# Changing a nanobody against UPF0235 protein DRQ25_13985

The target is the bacterial UPF0235 protein DRQ25_13985: MRGENGILHLRIKVIPRAGITEVRGRMADNTVKIALNAPPSDGKANAELIKFLAGEFATRSSSVSILSGNSSRKKLIAIASYSKIPGWFREQVP

The starting binder is a nanobody, numbered sequentially along its chain: QVQLQESGGGLVQAGGSLRLSCAASGNISSIDIYGWYRQAPGKERELVASIFKNGKTAYADSVKGRFTISRDNAKNTVYLQMNSLKPEDTAVYYCAADRDRGSGGLLYGLLNPDYWGQGTQVTVSS

The two are predicted to dock like this:
């Protein structure tokens, strides 16, 4: 995918208080489960999520946005200016 | 079936503004996301703005702060307000829509959303 100037969207479900931050698979509706090594506090979990996604998509933290679900485990994410698409995301490409 | 009809394109000087409209008709209740793509000559089509059913919006970094996507549910119309236009914004702009199908084309930023408009030309002169 050529995404340097594009946008990707992602629906996720957060699992906080994990020992490691990692993708844990996906739900039937293609929501991606992501475990976060962070307390469930929205500020800390959200910061860990943004950091993780920025790394996975090789983009800046400022280019990762939580569009909805800031205080919810179910979140809608936008990722801009990405230069990498991780393998776990590619498994969902139609 | 959903139909998308764009309007509002044209020629404008750099620094100027245009507002594009996308009128949606047909079985639109199933639409989860609308987006504006653009394609400049010799370049790939790219998603520059999106708006979800819940009203949340996202923008490509190249247009953030200058472009605003919005919708009027009463008129079933999606808008793209383009301010501070630059020559590099010159492109055919396409309205697109995607149903709630998980990783559909618009959600992944791909070139195969469920529905496309016909495109409207925007030309920004220096």
């Amino acid at each position: 995918m050529r995404g340097e100037n594009g946008i990707l969207h992602l629906r996720i479900k957060v699992i906080p208080r994990a020992g490691i931050t990692e993708v844990r698979g996906r739900m039937a509706d293609n929501t991606v489960k992501i475990a976060l090594n962070a307390p469930p506090s929205d500020g800390k979990a959200n910061a860990e999520l943004i950091k993780f996604l920025a790394g996975e998509f090789a983009t800046r933290s400022s280019s990762v946005s939580i569009l909805s679900g800031n205080s919810s485990r179910k979140k809608l994410i936008a990722i801009a200016s990405y230069s990498k698409i991780p393998g776990w995301f590619r498994e969902q490409v139609p | 079936q959903v139909q998308l009809q764009e309007s509002g394109g044209g020629l404008v000087q750099a620094g100027g503004s245009l507002r594009l409209s996308c009128a949606a008709s047909g079985n639109i209740s199933s639409i989860d996301i609308y987006g504006w793509y653009r394609q400049a000559p010799g370049k790939e089509r790219e998603l520059v703005a999106s708006i979800f059913k819940n009203g949340k919006t996202a923008y490509a970094d190249s247009v953030k702060g200058r472009f605003t996507i919005s919708r009027d549910n009463a008129k079933n119309t999606v808008y793209l307000q383009m301010n501070s236009l630059k020559p590099e914004d010159t492109a055919v702009y396409y309205c697109a829509a995607d149903r709630d199908r998980g990783s559909g084309g618009l959600l992944y930023g791909l070139l195969n959303p469920d529905y496309w408009g016909q495109g409207t030309q925007v030309t920004v002169s220096s």

All structures and shifts in binding described here come from computation, not experiment.

## Step 1: Y108F

The binder's Y108, in the CDR3 loop, rests against the target's F89 and V93. Suppose someone claims that Y108F makes a better binder than the starting sequence. Do the predictions agree?

They do, and the variant becomes the parent sequence. F108 leaves those partners and forms a backbone-to-backbone hydrogen bond with the target's H9, taking over from binder L107. Binder S62 also meets target N5. Removing the hydroxyl may let the loop settle differently along the H9 strand.

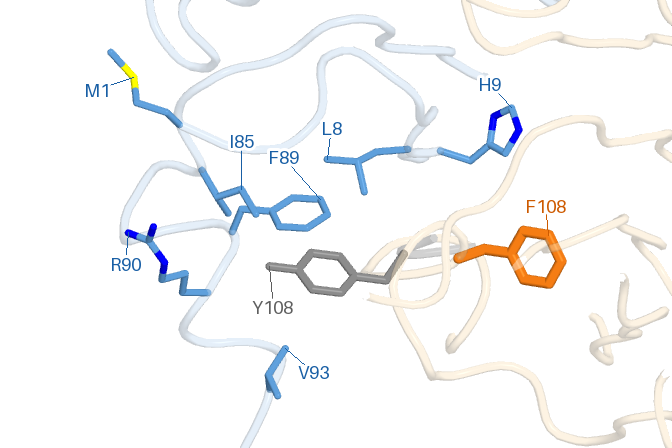
Y108F near target H9, F89 and V93, with the old side chain gray, the new one orange and target residues blue. Each close-up shows one of several predicted models, with close polar atoms joined by dashes; the text goes by what most predictions agree on, which may be fewer bonds.

## Step 2: T57R and L106V

Binder T57 in CDR2 grazes target L67, while L106 in CDR3 lies against target N30 and Q92. Is a variant with T57R and L106V likely to gain or lose affinity?

Likely neither: predicted affinity holds, and the parent sequence stays. R57 still only grazes L67, and V106 sits against target F89. The arginine apparently finds no partner, while the valine trades one contact surface for another.

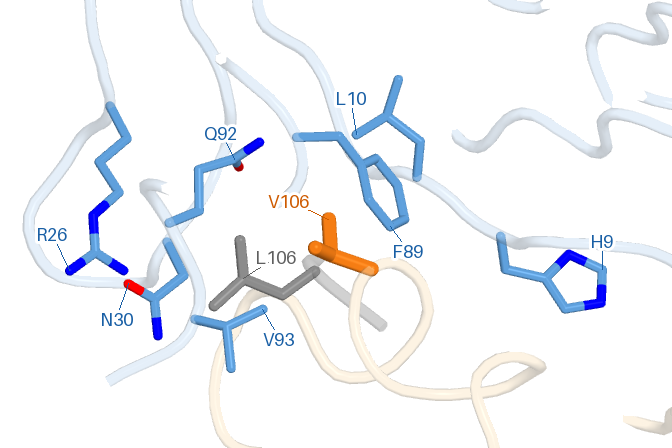
L106V with target N30, F89 and Q92.

## Step 3: G104D

The binder's G104, in CDR3, lightly touches target H9, L10 and R11. If the parent sequence acquired G104D, which way would binding move?

Sharply downward, by prediction, so the change is dropped. The variant has no reliable placement on the target. Aspartate might seem a natural partner for R11, but the loop may need glycine's flexibility or small size here.

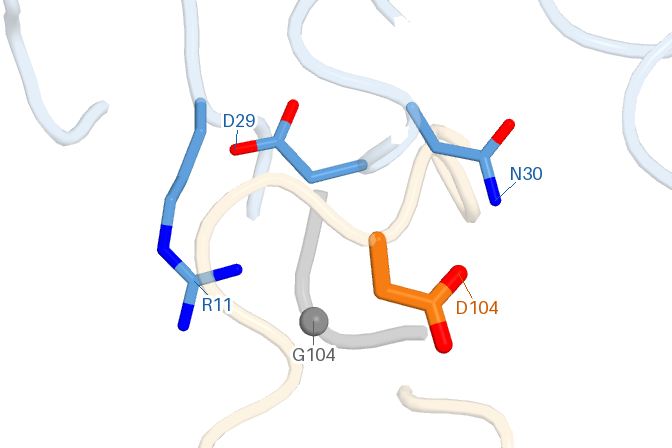
G104D laid onto the parent's pose, near target R11, D29 and N30.

## Step 4: I33T and G105Y

Binder I33 in CDR1 skims target H9, and G105 in CDR3 skims H9, L10, R11, N30 and Q92. Would I33T with G105Y be worth keeping?

No, predicted binding declines steeply, and no trustworthy pose emerges. A tyrosine ring could crowd the space around G105, or threonine could weaken the nonpolar support that I33 provides. The pair does not separate these possibilities.

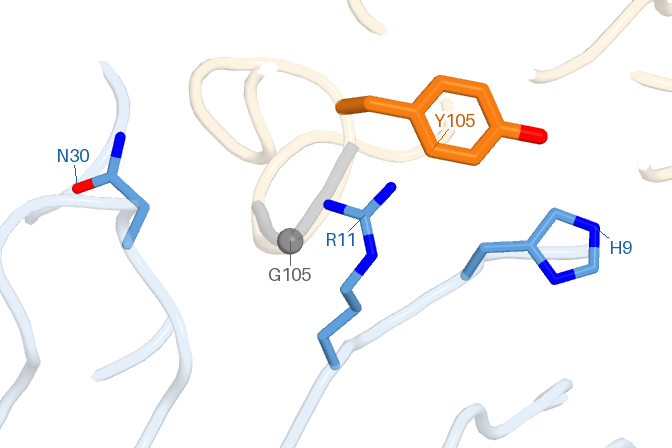
G105Y laid onto the parent's pose, near target H9, R11 and N30.

## Step 5: L106V

The binder's L106 contacts target N30 and Q92. Is it fair to claim that L106V alone improves on the parent sequence?

No, the two are predicted to be about equal, and the parent is retained. V106 makes only light contact with target H9, L10 and R11. As in step 2, leucine's extra reach seems dispensable.

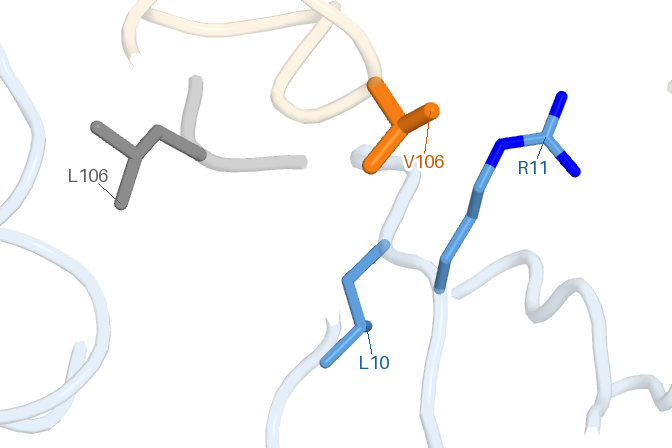
L106V near target L10 and R11, with the old binder laid onto the new pose.

## Step 6: L106V and L110Y

In CDR3, binder L106 lies against target N30 and Q92, and L110 against the nonpolar group of L8, I85 and F89. Should L106V with L110Y gain or lose affinity?

It is predicted to gain, and both changes enter the parent sequence. Y110 keeps the leucine's partners and reaches target V93, while V106 nestles against H9, L10 and R11. Binder K56 picks up target S68, binder L111 picks up V93, and F108 makes a backbone hydrogen bond to H9.

Some contacts go: the salt bridge from binder D32 to R11, the backbone bond from binder L47 to target I7, and binder A60's contact with target G6. Since L106V alone is neutral, the larger ring at 110 probably drives the gain, though it may need the valine.

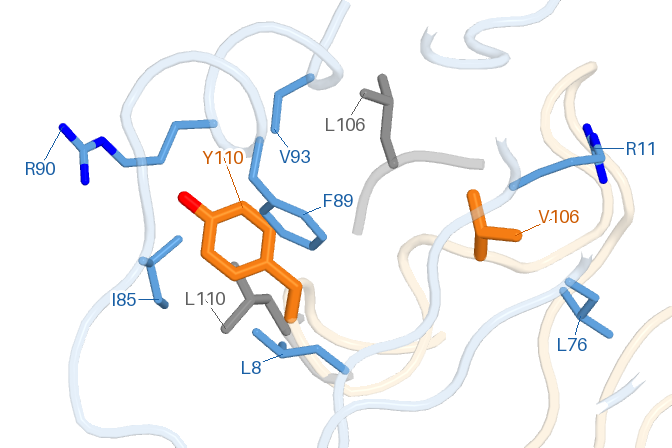
L110Y and L106V with target L8, R11, I85, F89 and V93.

## Step 7: V106I and F108I

Binder V106 sits against target H9, L10 and R11, and F108 holds H9 through packing and a backbone hydrogen bond. Where would binding go with V106I and F108I?

Far downward in the prediction, so neither is kept. The binder shifts, leaving I106 just brushing target N30 and I108 just brushing H9. Binder K56 and L111 lose target S68 and V93, although the D32 salt bridge returns. Either isoleucine could be spoiling the fit along the H9 strand.

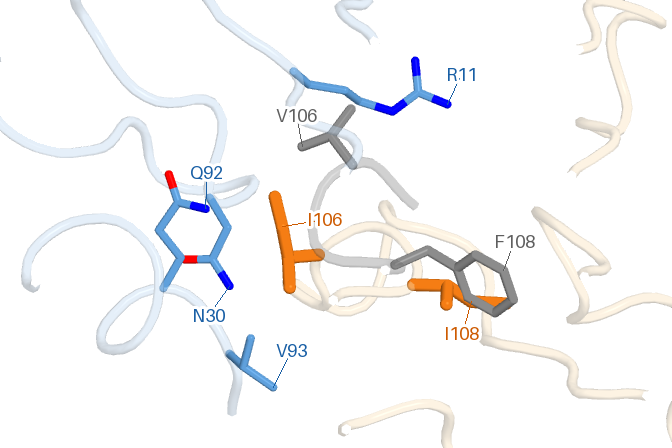
V106I and F108I near target R11, N30, Q92 and V93, with the old binder laid onto the new pose.

## Step 8: Y110F

The binder's Y110 covers target L8, I85, F89 and V93. If Y110F were adopted, removing just the hydroxyl, would it be worth keeping?

No, computed binding falls a long way. F110 leaves the patch and has only a glancing contact with target H9. Binder V106 loses H9 and L10, and K56 loses S68, while D32 regains R11. The hydroxyl may help position the ring, although the contacts do not show how.

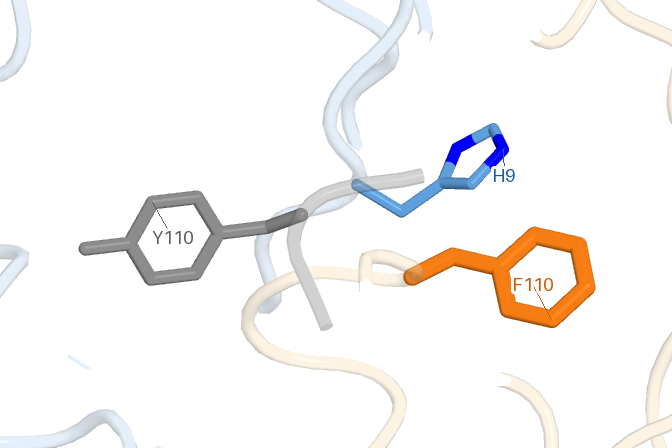
Y110F near target H9, with the old binder laid onto the new pose.

## Step 9: Y110I

Y110I puts a branched aliphatic side chain where the binder's tyrosine meets target L8, I85, F89 and V93. Would a claim of better binding hold up?

It would not: the variant is predicted to bind much worse and is discarded. I110 keeps L8, I85 and F89 but exchanges V93 for target R90. Binder V106 and K56 lose the same contacts as in step 8, while D32 and A60 recover theirs. Nonpolar contact with this patch appears insufficient to hold the rest of the loop in place.

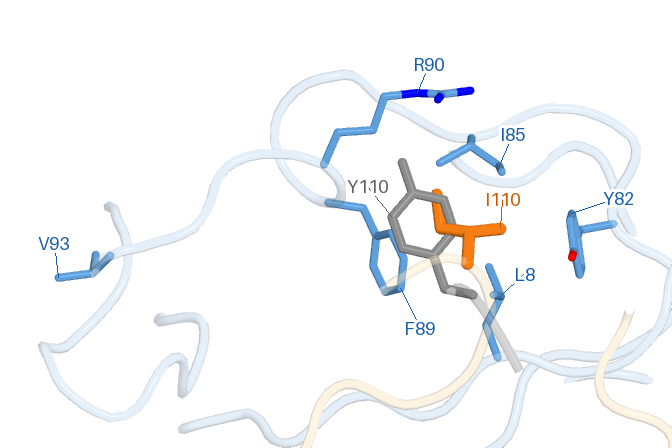
Y110I with target L8, I85, F89, R90 and V93.

## Step 10: L107H

Binder L107, in CDR3, is in light contact with target Q92. Is L107H likely to raise or lower affinity?

It lowers predicted affinity, so leucine stays. H107 only brushes target V93, and neighboring V106 comes away from target H9 and L10. The more polar ring may unsettle the loop, making the cost indirect.

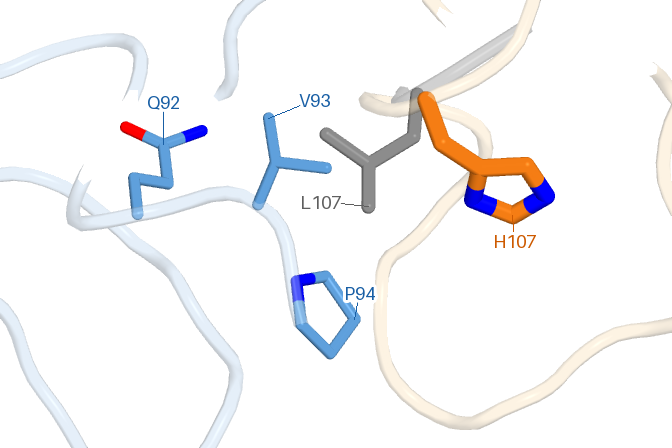
L107H near target Q92, V93 and P94.

## Step 11: Y110Q

Suppose the binder's Y110, lying across target L8, I85, F89 and V93, became a flexible, polar glutamine through Y110Q. Which direction would binding take?

Downward, according to the prediction, and the parent sequence stands. Q110 reaches only L8 and I85. Binder V106 again loses H9 and L10, and K56 loses S68, as the earlier D32, L47 and A60 contacts return. An amide seems unable to replace the ring, though it costs less than phenylalanine or isoleucine.

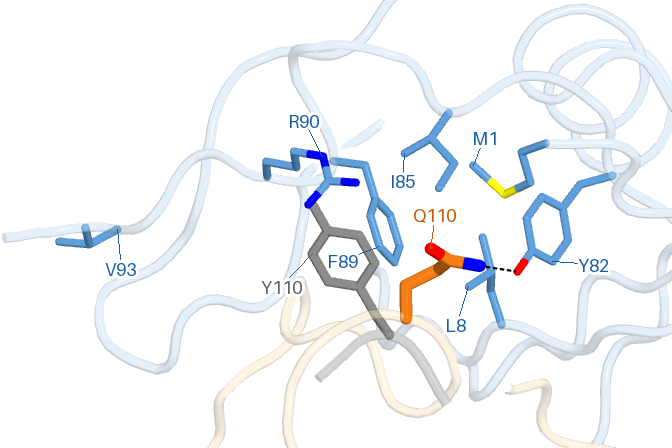
Y110Q with target L8, I85, F89 and V93.

## Step 12: G104M

In the current parent, binder G104 just grazes target R11. Would G104M be worth adopting?

No, modelled binding drops heavily. M104 finds no lasting contact with the target. Binder L107 gains target F89, but V106 loses H9 and F108 loses its backbone bond to that residue. With both a charged and a nonpolar replacement faring badly, glycine probably matters for the loop's shape.

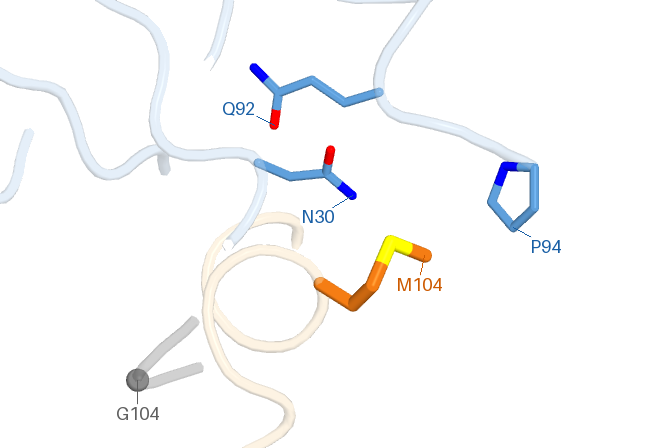
G104M near target N30, Q92 and P94, with the old binder laid onto the new pose.

## Step 13: Y110G

Y110G removes the binder side chain that spans target L8, I85, F89 and V93. Do the predictions back a claim that this binds better?

No, it is predicted to bind worse and is set aside. G110 scarcely reaches L8, and the binder shifts. V106 and K56 lose the same contacts as with the other replacements, while the D32 and L47 bonds return and binder S50 packs against target H9. Tyrosine's particular fit seems to matter, but the contacts do not explain why glycine costs less than isoleucine.

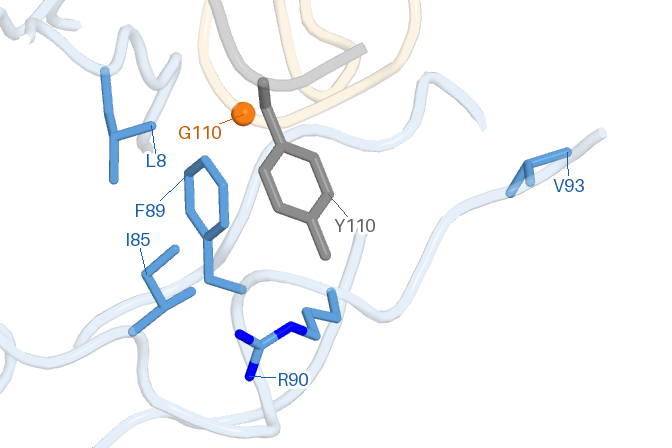
Y110G with target L8, I85, F89 and V93.

## Step 14: K56P

The binder's K56, in CDR2, lies along target L67 and S68. Is K56P likely to gain or lose affinity?

It is expected to gain, and it joins the parent sequence. P56 gives up those partners and rests on target L76. Proline's compact, nonpolar ring plausibly suits that leucine, and its restricted backbone may steady CDR2.

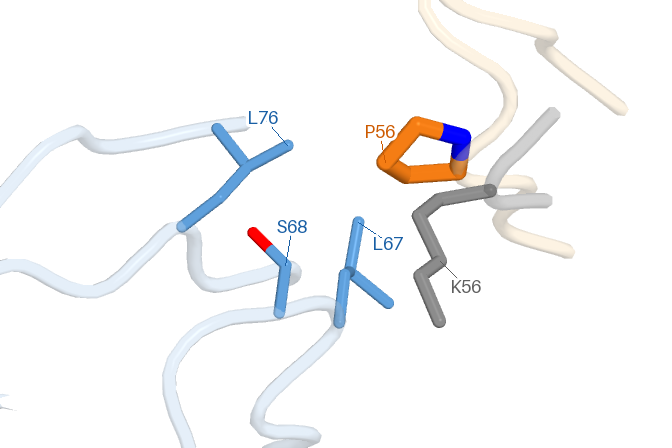
K56P with target L67, S68 and L76.

## Step 15: A58R

Binder A58, also in CDR2, sits against target L67. If the parent sequence took on A58R, how would binding respond?

Predicted binding falls sharply, so alanine remains. The variant cannot be placed on the target with confidence. A long, charged side chain probably has no room where a methyl group meets the leucine.

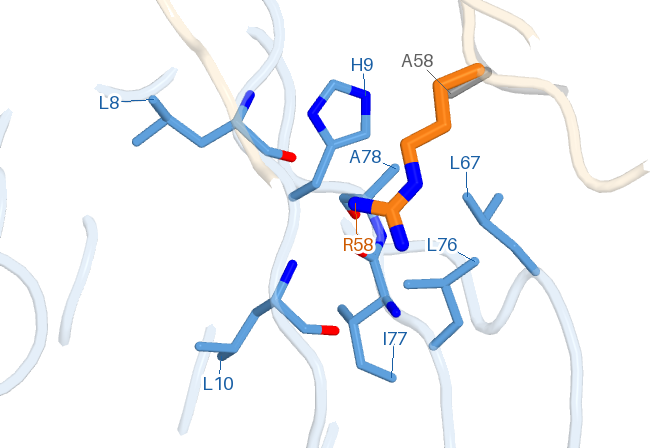
A58R laid onto the parent's pose, near target H9, L67, L76 and A78.

## Step 16: G102S and L107V

In CDR3, binder G102 skims target D29 and N30, and L107 now packs against target Q92. Would G102S with L107V be worth keeping?

No, the computed loss is large. S102 still skims N30, but V107 has no stable target contact, and binder V106 moves from H9 and R11 to F89. Lost flexibility at 102 or shorter reach at 107 could each be responsible.

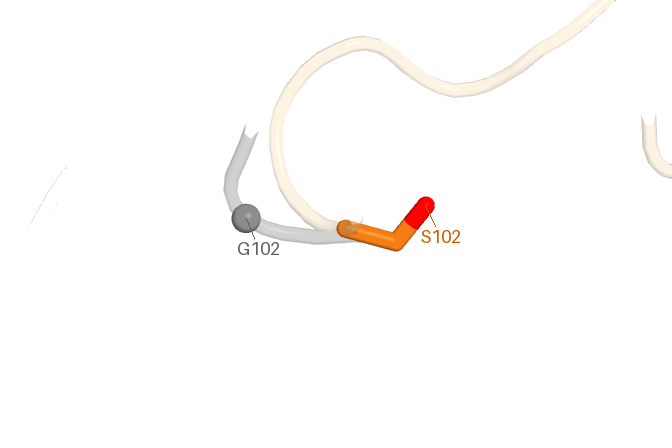
G102S, with no target residue close enough to be drawn.

## Step 17: G109Y and L111F

Binder G109 in CDR3 lightly touches target I7, L8 and Y82, while L111 rests on target V93. Is it fair to claim that G109Y with L111F makes a better binder?

No, it is predicted to be far worse, and both changes are dropped. The pose shifts, with Y109 on V93 and F111 on target L8 and F89. Binder E46 bonds to the backbone of target G6, and binder L47 and A58 engage I7. However, P56 loses L76, V106 loses H9, and F108 loses its backbone bond. The added bulk may displace the loop, though neither change is tested alone.

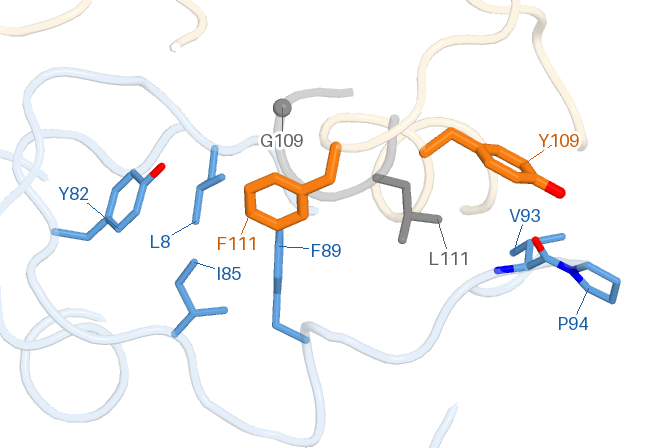
G109Y and L111F near target L8, Y82, F89 and V93, with the old binder laid onto the new pose.

## What does this target want from a binder?

The best design carries K56P, L106V, Y108F and L110Y, and is predicted to bind far better than the start, with a confidently modelled interface.

Its sequence is: QVQLQESGGGLVQAGGSLRLSCAASGNISSIDIYGWYRQAPGKERELVASIFKNGPTAYADSVKGRFTISRDNAKNTVYLQMNSLKPEDTAVYYCAADRDRGSGGVLFGYLNPDYWGQGTQVTVSS

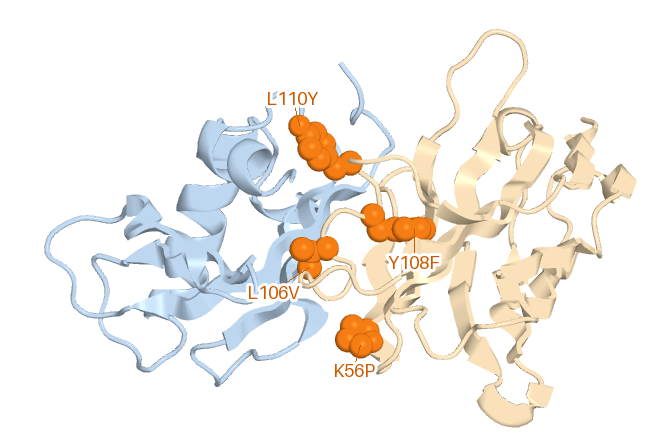
The final complex, with the target pale blue, the binder pale orange and side chains that differ from the start as orange spheres.

The predictions favor a CDR3 that follows the target's H9 strand, with a compact valine at 106 against H9, L10 and R11, and phenylalanine at 108 packing on H9 and making a backbone hydrogen bond to it. At 110 they favor tyrosine over every alternative tried. It covers target L8, I85, F89 and V93 and makes a backbone hydrogen bond to R2. Leucines at 107 and 111 add contact with target Q92 and V93.

In CDR2, small nonpolar residues are favored: proline at 56 against target L76 and alanine at 58 against L67. Other modelled contacts are never varied, so their importance is untested. Binder S50 hydrogen-bonds to H9, F52 packs on H9 and L76, and framework L47 and A60 flank target I7. Binder D61 forms a salt bridge with target R60 and hydrogen bonds with S63 and S81.

The predictions argue against replacing the binder's G104 or Y110, or placing histidine at 107 or arginine at 58. Paired changes that replace G102, G105 or G109 also fare badly, though the glycines cannot be blamed individually. Restoring the salt bridge from binder D32 to target R11 rescues none of the weaker variants, so the predictions favor preserving CDR3's fit along H9 and across the nonpolar patch ahead of that charge pair.